Reshaping a minibinder against a Salisediminibacterium halotolerans post-transcriptional regulator

The surface this binder covered was mostly helical, a patch of aromatic and leucine side chains bordered by charged and polar ones. The target was a post-transcriptional regulator from Salisediminibacterium halotolerans, possibly just one domain of it. All structures and binding changes here were computed, and none was measured.

Target sequence: MGSHLIQINPYDKRMSIKIEGLFSEHDWTELLQSYKDNRSLISPQSYNIELDCLSFPLQSDYQWHLLERCYNFFNSESFQQISFITNQSKQHIDHSFRHAALNEQFANLQWREV

Starting 75-residue binder: DSRRAAKLFFIELYKHLFEERRDSDDPQMKAYYARYEALAAEFESGGDDELSDEFLDELESLLEAYAAYVRKAAQ

In silico complex, binder last:
Amino acid sequence: MGSHLIQINPYDKRMSIKIEGLFSEHDWTELLQSYKDNRSLISPQSYNIELDCLSFPLQSDYQWHLLERCYNFFNSESFQQISFITNQSKQHIDHSFRHAALNEQFANLQWREV
Amino acid sequence: DSRRAAKLFFIELYKHLFEERRDSDDPQMKAYYARYEALAAEFESGGDDELSDEFLDELESLLEAYAAYVRKAAQ
Repeated sequence: MGSHLIQINPYDKRMSIKIEGLFSEHDWTELLQSYKDNRSLISPQSYNIELDCLSFPLQSDYQWHLLERCYNFFNSESFQQISFITNQSKQHIDHSFRHAALNEQFANLQWREV
Repeated sequence: DSRRAAKLFFIELYKHLFEERRDSDDPQMKAYYARYEALAAEFESGGDDELSDEFLDELESLLEAYAAYVRKAAQ
């Protein structure tokens, strides 16, 4: 169903999180523990974070809102740069993310298309 | 319910963030922490099925206000 992978690259000072599929309660629990474990190995103030959403469904306002919540949390952890990786167009991102988002200030957020 | 599980996931993430800053000298951070402690005691004492959506929304709202304060203070 849902799955994740977290990797730390100390040479590039990057934490990479990949999320896939529809998350069950178990999948959220596994992600939480995995993040806590990996987070304990770094200082976010010295790292960038990447969230790979290529295989994560972004079909509803709820799912776009989840990305806003991820941004707010990563920003509160003081990661230097926050990147979301998606196959969505910039026009669709601007429409859907802004429509779902409650926070209109995303100063250190980058969207990367592949 | 996956939506409730996602809400609990973010609550648990923000608890971690609060715990890292529990010893701050910033008066506003102390105020957030005191409010968090009141809600956290109820959160830890209740089962997931026993906590109302209104309570979870209040806790989440507090955590978001904290996140916004931290972002502003970091500017």

The binder's first helix lay across the target's Trp28, Leu32 and Phe73, while its third ran past the target's Arg69. Each mutant was compared with its parent, the best design up to then.

The first mutant was R71K, in helix 3, where the arginine rested against the target's Asn75. The change was predicted to be favorable for binding and was kept. Lysine hydrogen-bonded to Asn75 and touched the target's Ser78, so its slimmer tip may have suited this polar edge better.

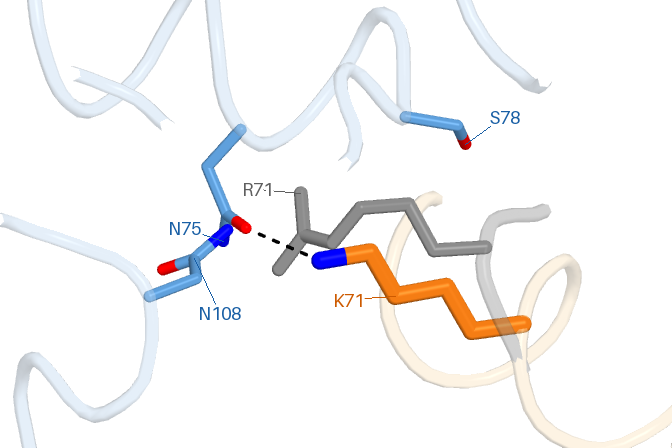
R71K with target Asn75, Ser78 and Asn108, the old binder overlaid on the new pose (old side chain gray, new orange, target residues blue). These views use one predicted model apiece and draw its polar contacts as dashes; the text counts only contacts that most of the models share.

Next came H16Y with L56D. The binder's His16 grazed the target's Lys36 and Arg39, and its Leu56 leaned on the target's Arg69. The computed effect was unfavorable. Tyrosine settled against Lys36 and Arg39, and aspartate formed a salt bridge to Arg69, but the binder's Asp57 and Glu60 lost theirs, possibly a poor trade.

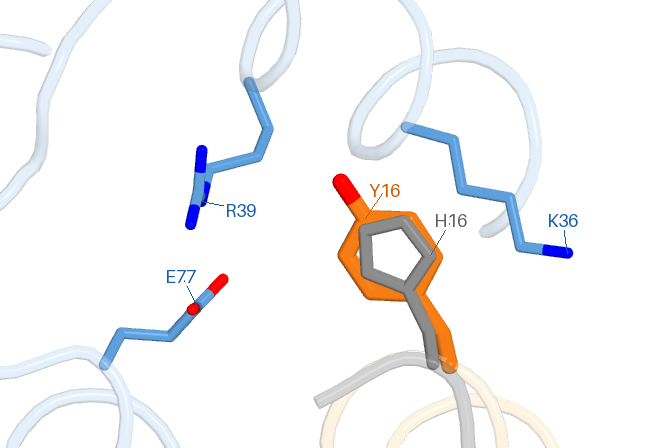
H16Y with target Lys36, Arg39 and Glu77.

L56K altered that same leucine beside the target's Arg69. In its presence, predicted binding appeared greatly diminished. Lysine only brushed the target's His65, and the Asp57 and Glu60 bridges again disappeared. Swapping a nonpolar contact for a positive charge probably unsettled the acidic cluster around the arginine.

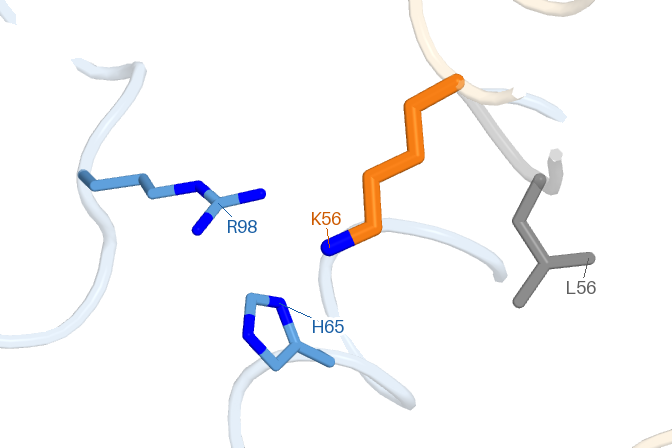
L56K with target His65 and Arg98, the old binder overlaid on the new pose.

A68Q replaced a helix 3 alanine that had no lasting target contact. Adding it was expected to make binding no different, and the parent stayed. Glutamine found no partner either.

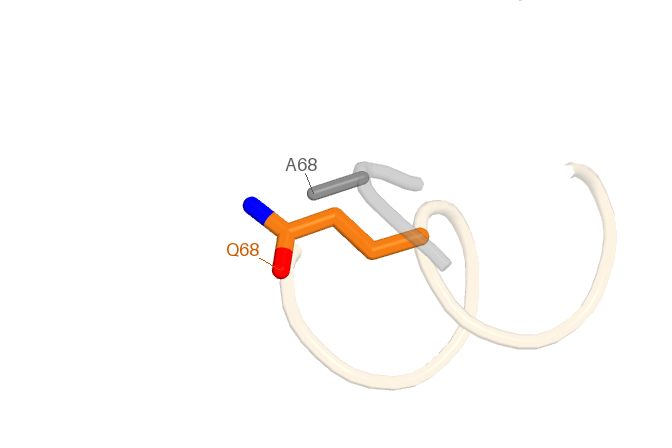
A68Q, with no target residue close enough to draw.

E20W was paired with L56Y. The binder's Glu20 bridged to the target's Arg39, close to the like-charged Glu77, and Leu56 lay against the target's Arg69. The pair was predicted to be strongly unfavorable. Tryptophan contacted Arg39 and tyrosine hydrogen-bonded to Arg69, which apparently did not make up for the salt bridges lost from Glu20, Asp57 and Glu60.

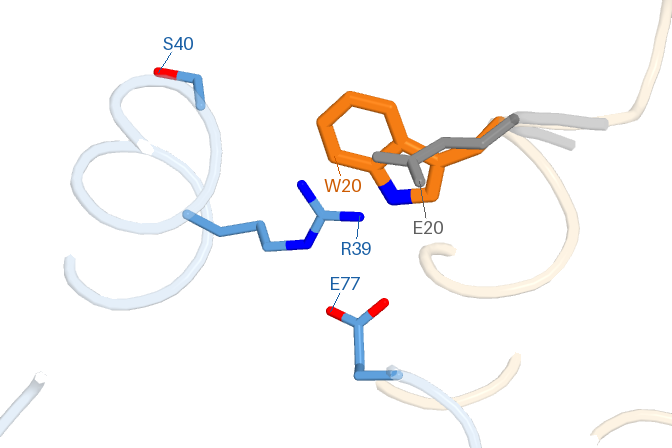
E20W with target Arg39, Ser40 and Glu77.

F9R changed a helix 1 ring nestled among the target's Trp28, Leu31 and Leu32. The modelled effect was severely unfavorable, and the binder could no longer be placed reliably. Burying a charge in that greasy patch was probably too costly.

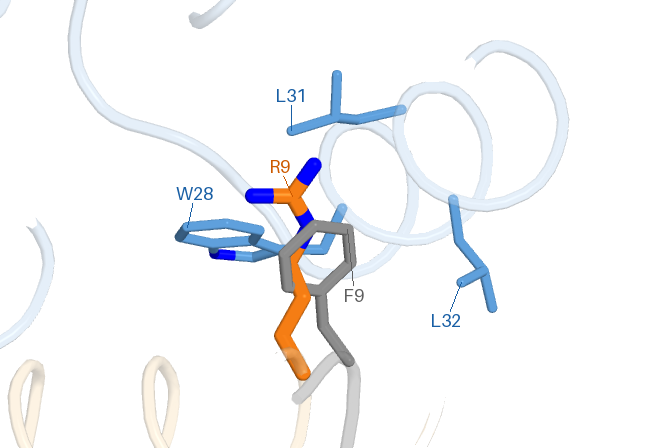
F9R laid onto the earlier pose, with target Trp28, Leu31 and Leu32.

R3E and H16D both lay in helix 1, where Arg3 rested on the target's Tyr62 and His16 skimmed its Lys36 and Arg39. With these present, predicted binding appeared enhanced, and both were carried forward. Glu3 kept the tyrosine contact, while Asp16 gained a salt bridge to Lys36. That charge match was a plausible cause, though neither change was tested alone.

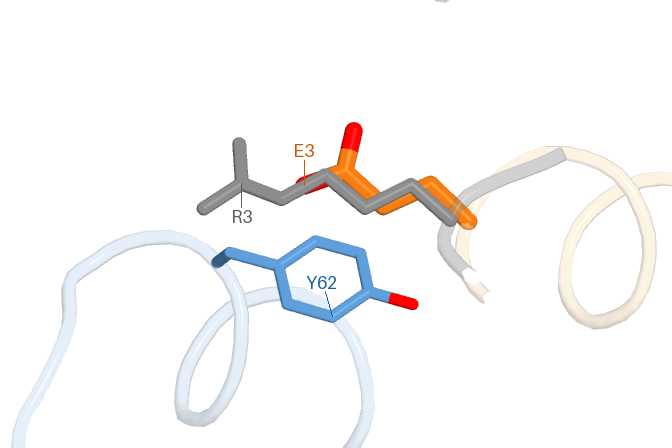
R3E with target Tyr62.

S2Q came with A38E. The binder's Ser2 hydrogen-bonded to the target's Trp28 and Phe23 backbone, while Ala38 in helix 2 had no steady partner. Adding the pair was expected to weaken binding. Gln2 made a backbone hydrogen bond to the target's Tyr62 instead, Glu38 stayed clear, and Asp57 lost its bridge to the target's Arg69. Which change mattered was unclear.

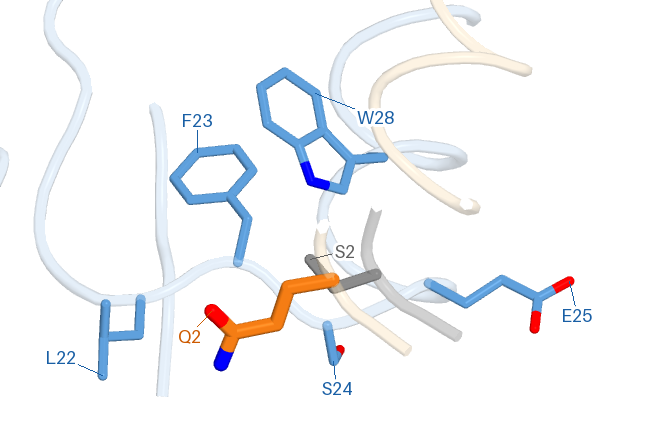
S2Q with target Leu22, Phe23, Ser24, Glu25 and Trp28.

F10P and L56I replaced binder residues that both touched the target's Arg69, with Phe10 also reaching Cys70. They were predicted to be highly unfavorable, and no trustworthy complex emerged. Proline removes the ring and disrupts helical hydrogen bonding, making it the likelier, though unproven, cause.

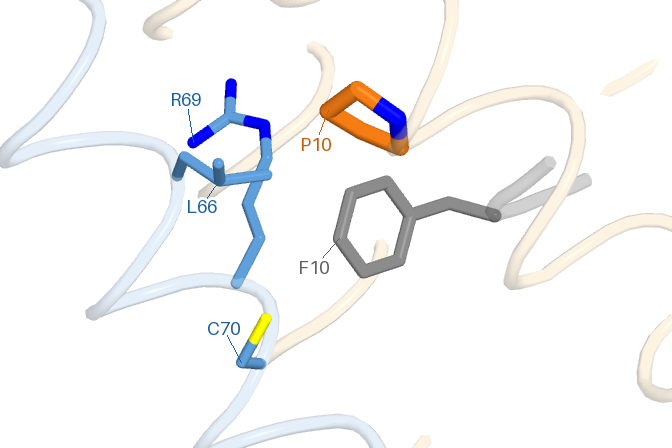
F10P with target Leu66, Arg69 and Cys70.

Then came A6T with E64Y. The binder's Ala6 sat against the target's Trp28, and its Glu64 hydrogen-bonded to the target's Asn72. The computed effect was very unfavorable. Threonine hydrogen-bonded to the target's Trp28 and Tyr62, and tyrosine turned to its Gln105. The binder's Ala5 and Leu17 lost contact with Trp28 and Phe73 respectively, so added bulk may have shifted helix 1.

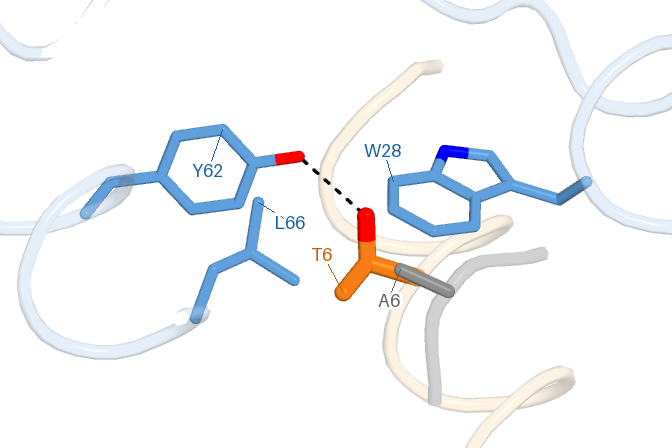
A6T with target Trp28, Tyr62 and Leu66.

E20D and K71M altered the binder's contacts with the target's Arg39 and Ser78, respectively. In their presence, modelled binding appeared diminished. Methionine lay against the target's Tyr71 and Asn75, but the shorter aspartate reached nothing. Asp57 also lost its bridge to the target's Arg69, so weaker charge pairing may have contributed.

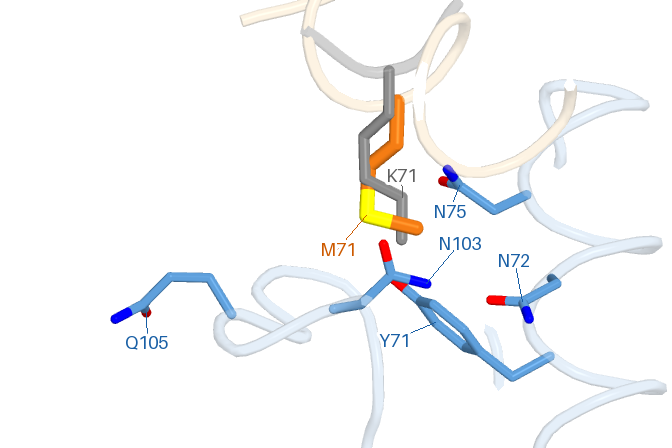
K71M with target Tyr71, Asn72, Asn75, Asn103 and Gln105, the old binder overlaid on the new pose.

S2Q was next combined with E64L, replacing the binder's hydrogen bond partners for the target's Phe23 and Trp28 (Ser2) and Asn72 (Glu64). Adding them was expected to tighten binding, and this mutant became the parent. Gln2 made only glancing contacts, while Leu64 rested on Asn72. The binder's Ala6 and Phe10 now reached the target's Leu66, and its Tyr14 hydrogen-bonded to the target's Arg69 backbone. Helix 1 may have seated better, though neither change was isolated.

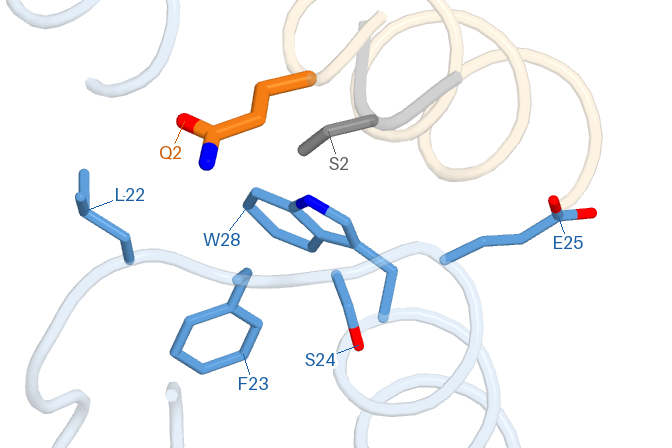
S2Q with target Leu22, Phe23, Ser24, Glu25 and Trp28.

K7V and R22K followed. The binder's Lys7 just grazed the target's Tyr62, and Arg22 sat in a loop without a steady partner. The pair was predicted to be strongly unfavorable. Val7 skimmed the target's Arg69 and Lys22 stayed clear, while the binder's Ala6 and Tyr14 lost their recently gained contacts, suggesting that helix 1 had slipped.

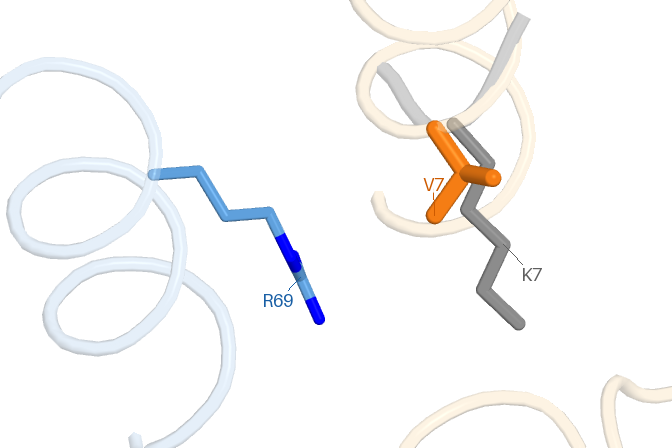
K7V with target Arg69.

F18A and E44N changed residues in helices 1 and 2, neither in steady contact with the target. The computed effect was very unfavorable. The replacements made no contact either, leaving no direct explanation, although Phe18 may have supported the binder's own fold.

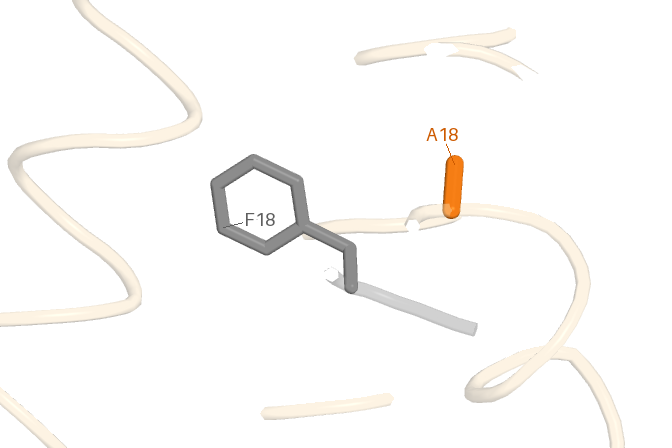
F18A, with no target residue close enough to draw.

K7V was then tried alone, removing the light touch on the target's Tyr62. In its presence, predicted binding appeared sharply diminished, so this change sufficed for a large loss. Valine again skimmed the target's Arg69, and the same Ala6 and Tyr14 contacts vanished. Its branching and poor helix propensity may have disturbed helix 1.

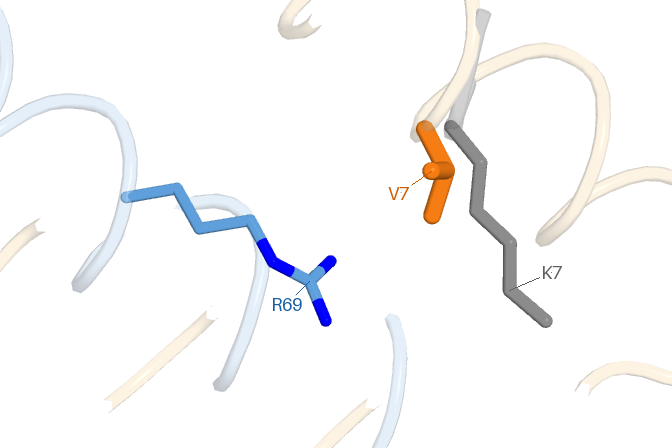
K7V with target Arg69.

R22K with E37Q changed a loop residue and a helix 2 residue, both without lasting target contacts. Adding them was expected to leave binding about the same, and they were not kept. Neither reached the target, which further implicated K7V in the earlier pair.

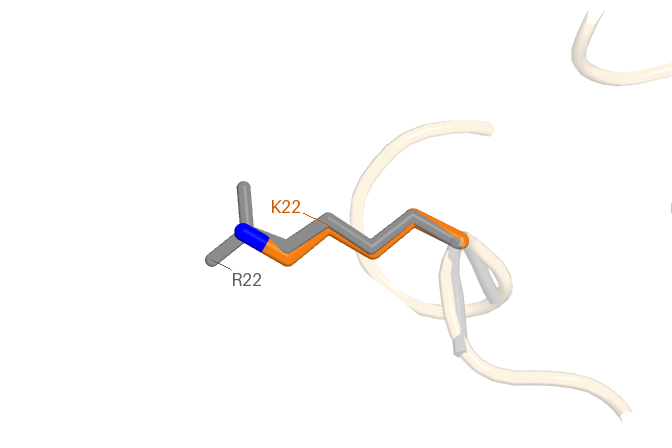
R22K, with no target residue close enough to draw.

L64M replaced the leucine resting on the target's Asn72. It was predicted to be neutral, and the parent stayed. Methionine made the same contact, suggesting that either flexible nonpolar side chain would serve.

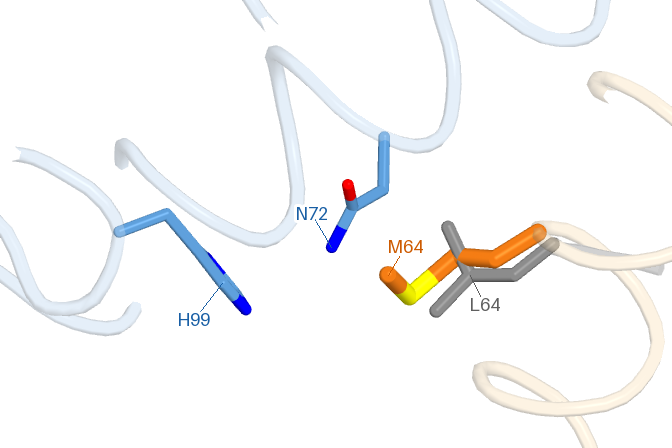
L64M with target Asn72 and His99.

A6M came with K15S. The binder's Ala6 sat among the target's Trp28, Tyr62 and Leu66, while Lys15 had no steady partner. The modelled effect was strongly unfavorable. Methionine kept those neighbors and serine touched nothing, but the binder's Asp16 and Leu17 lost packing against the target's Lys36 and Glu77. Crowding at position 6 would fit the threonine result too, though serine could also have weakened the helix.

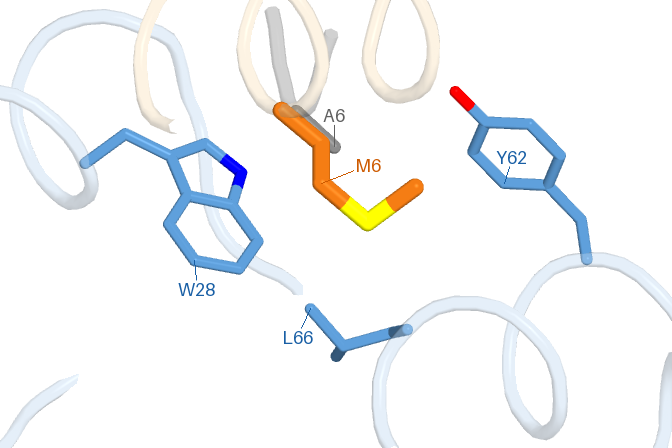
A6M with target Trp28, Tyr62 and Leu66.

E3F and D57T replaced the binder's glutamate on the target's Tyr62 and its aspartate bridging to the target's Arg69. In their presence, predicted binding appeared much diminished. Phe3 still touched Tyr62 but lost the backbone hydrogen bond, and Thr57 offered Arg69 only a hydrogen bond. The missing charge pair, or lost helix 1 contacts with the target's Leu66, could have been responsible.

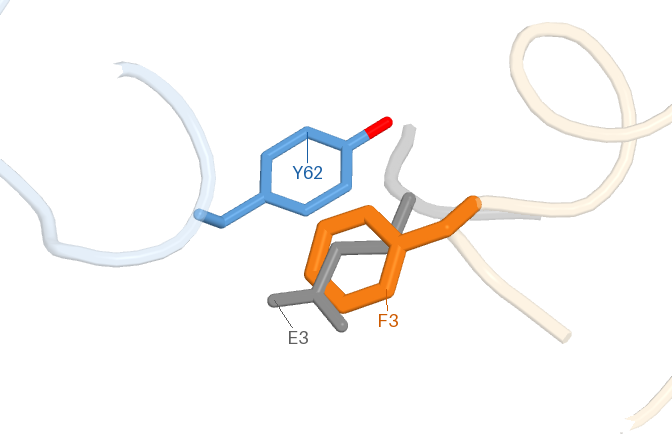
E3F with target Tyr62.

The best design overall carried S2Q, R3E, H16D, E64L and R71K. It had a confidently modelled interface and was predicted to bind far better than the start.

Final sequence: DQERAAKLFFIELYKDLFEERRDSDDPQMKAYYARYEALAAEFESGGDDELSDEFLDELESLLLAYAAYVKKAAQ

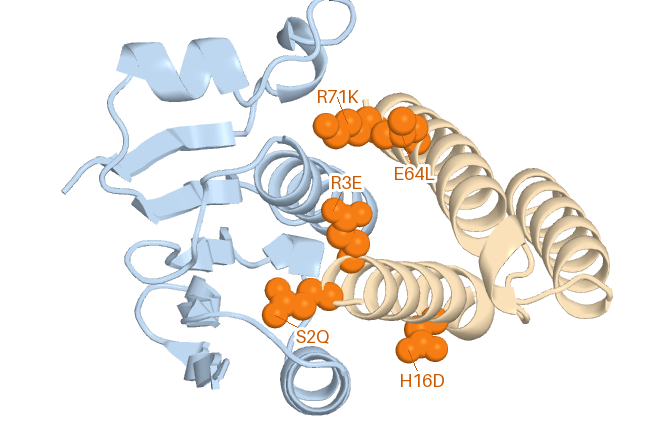
The final complex, with the target pale blue, the binder pale orange and side chains differing from the start as orange spheres.

The predictions favored a hydrophobic face on helix 1, with the binder's Phe9 against the target's Trp28, Leu31 and Leu32, and its Phe10 against Leu66, Arg69 and Cys70. The binder's Leu13, Tyr14 and Leu17, never varied, covered the target's Phe73. Around that core they favored acids facing the target's basic residues: Asp16 for Lys36, and Asp57 and Glu60 for Arg69, with Leu56 alongside. On the binder's helix 3, they also favored lysine at 71 and accepted leucine or methionine at 64.

They disfavored arginine at binder position 9, lysine at 56 and valine at 7. On the weaker evidence of paired changes, they also argued for keeping Ala6 small, Glu20 and Phe18 in place, and proline out of helix 1. New contacts counted for little in these models when the salt bridges to the target's Arg69 were lost with them.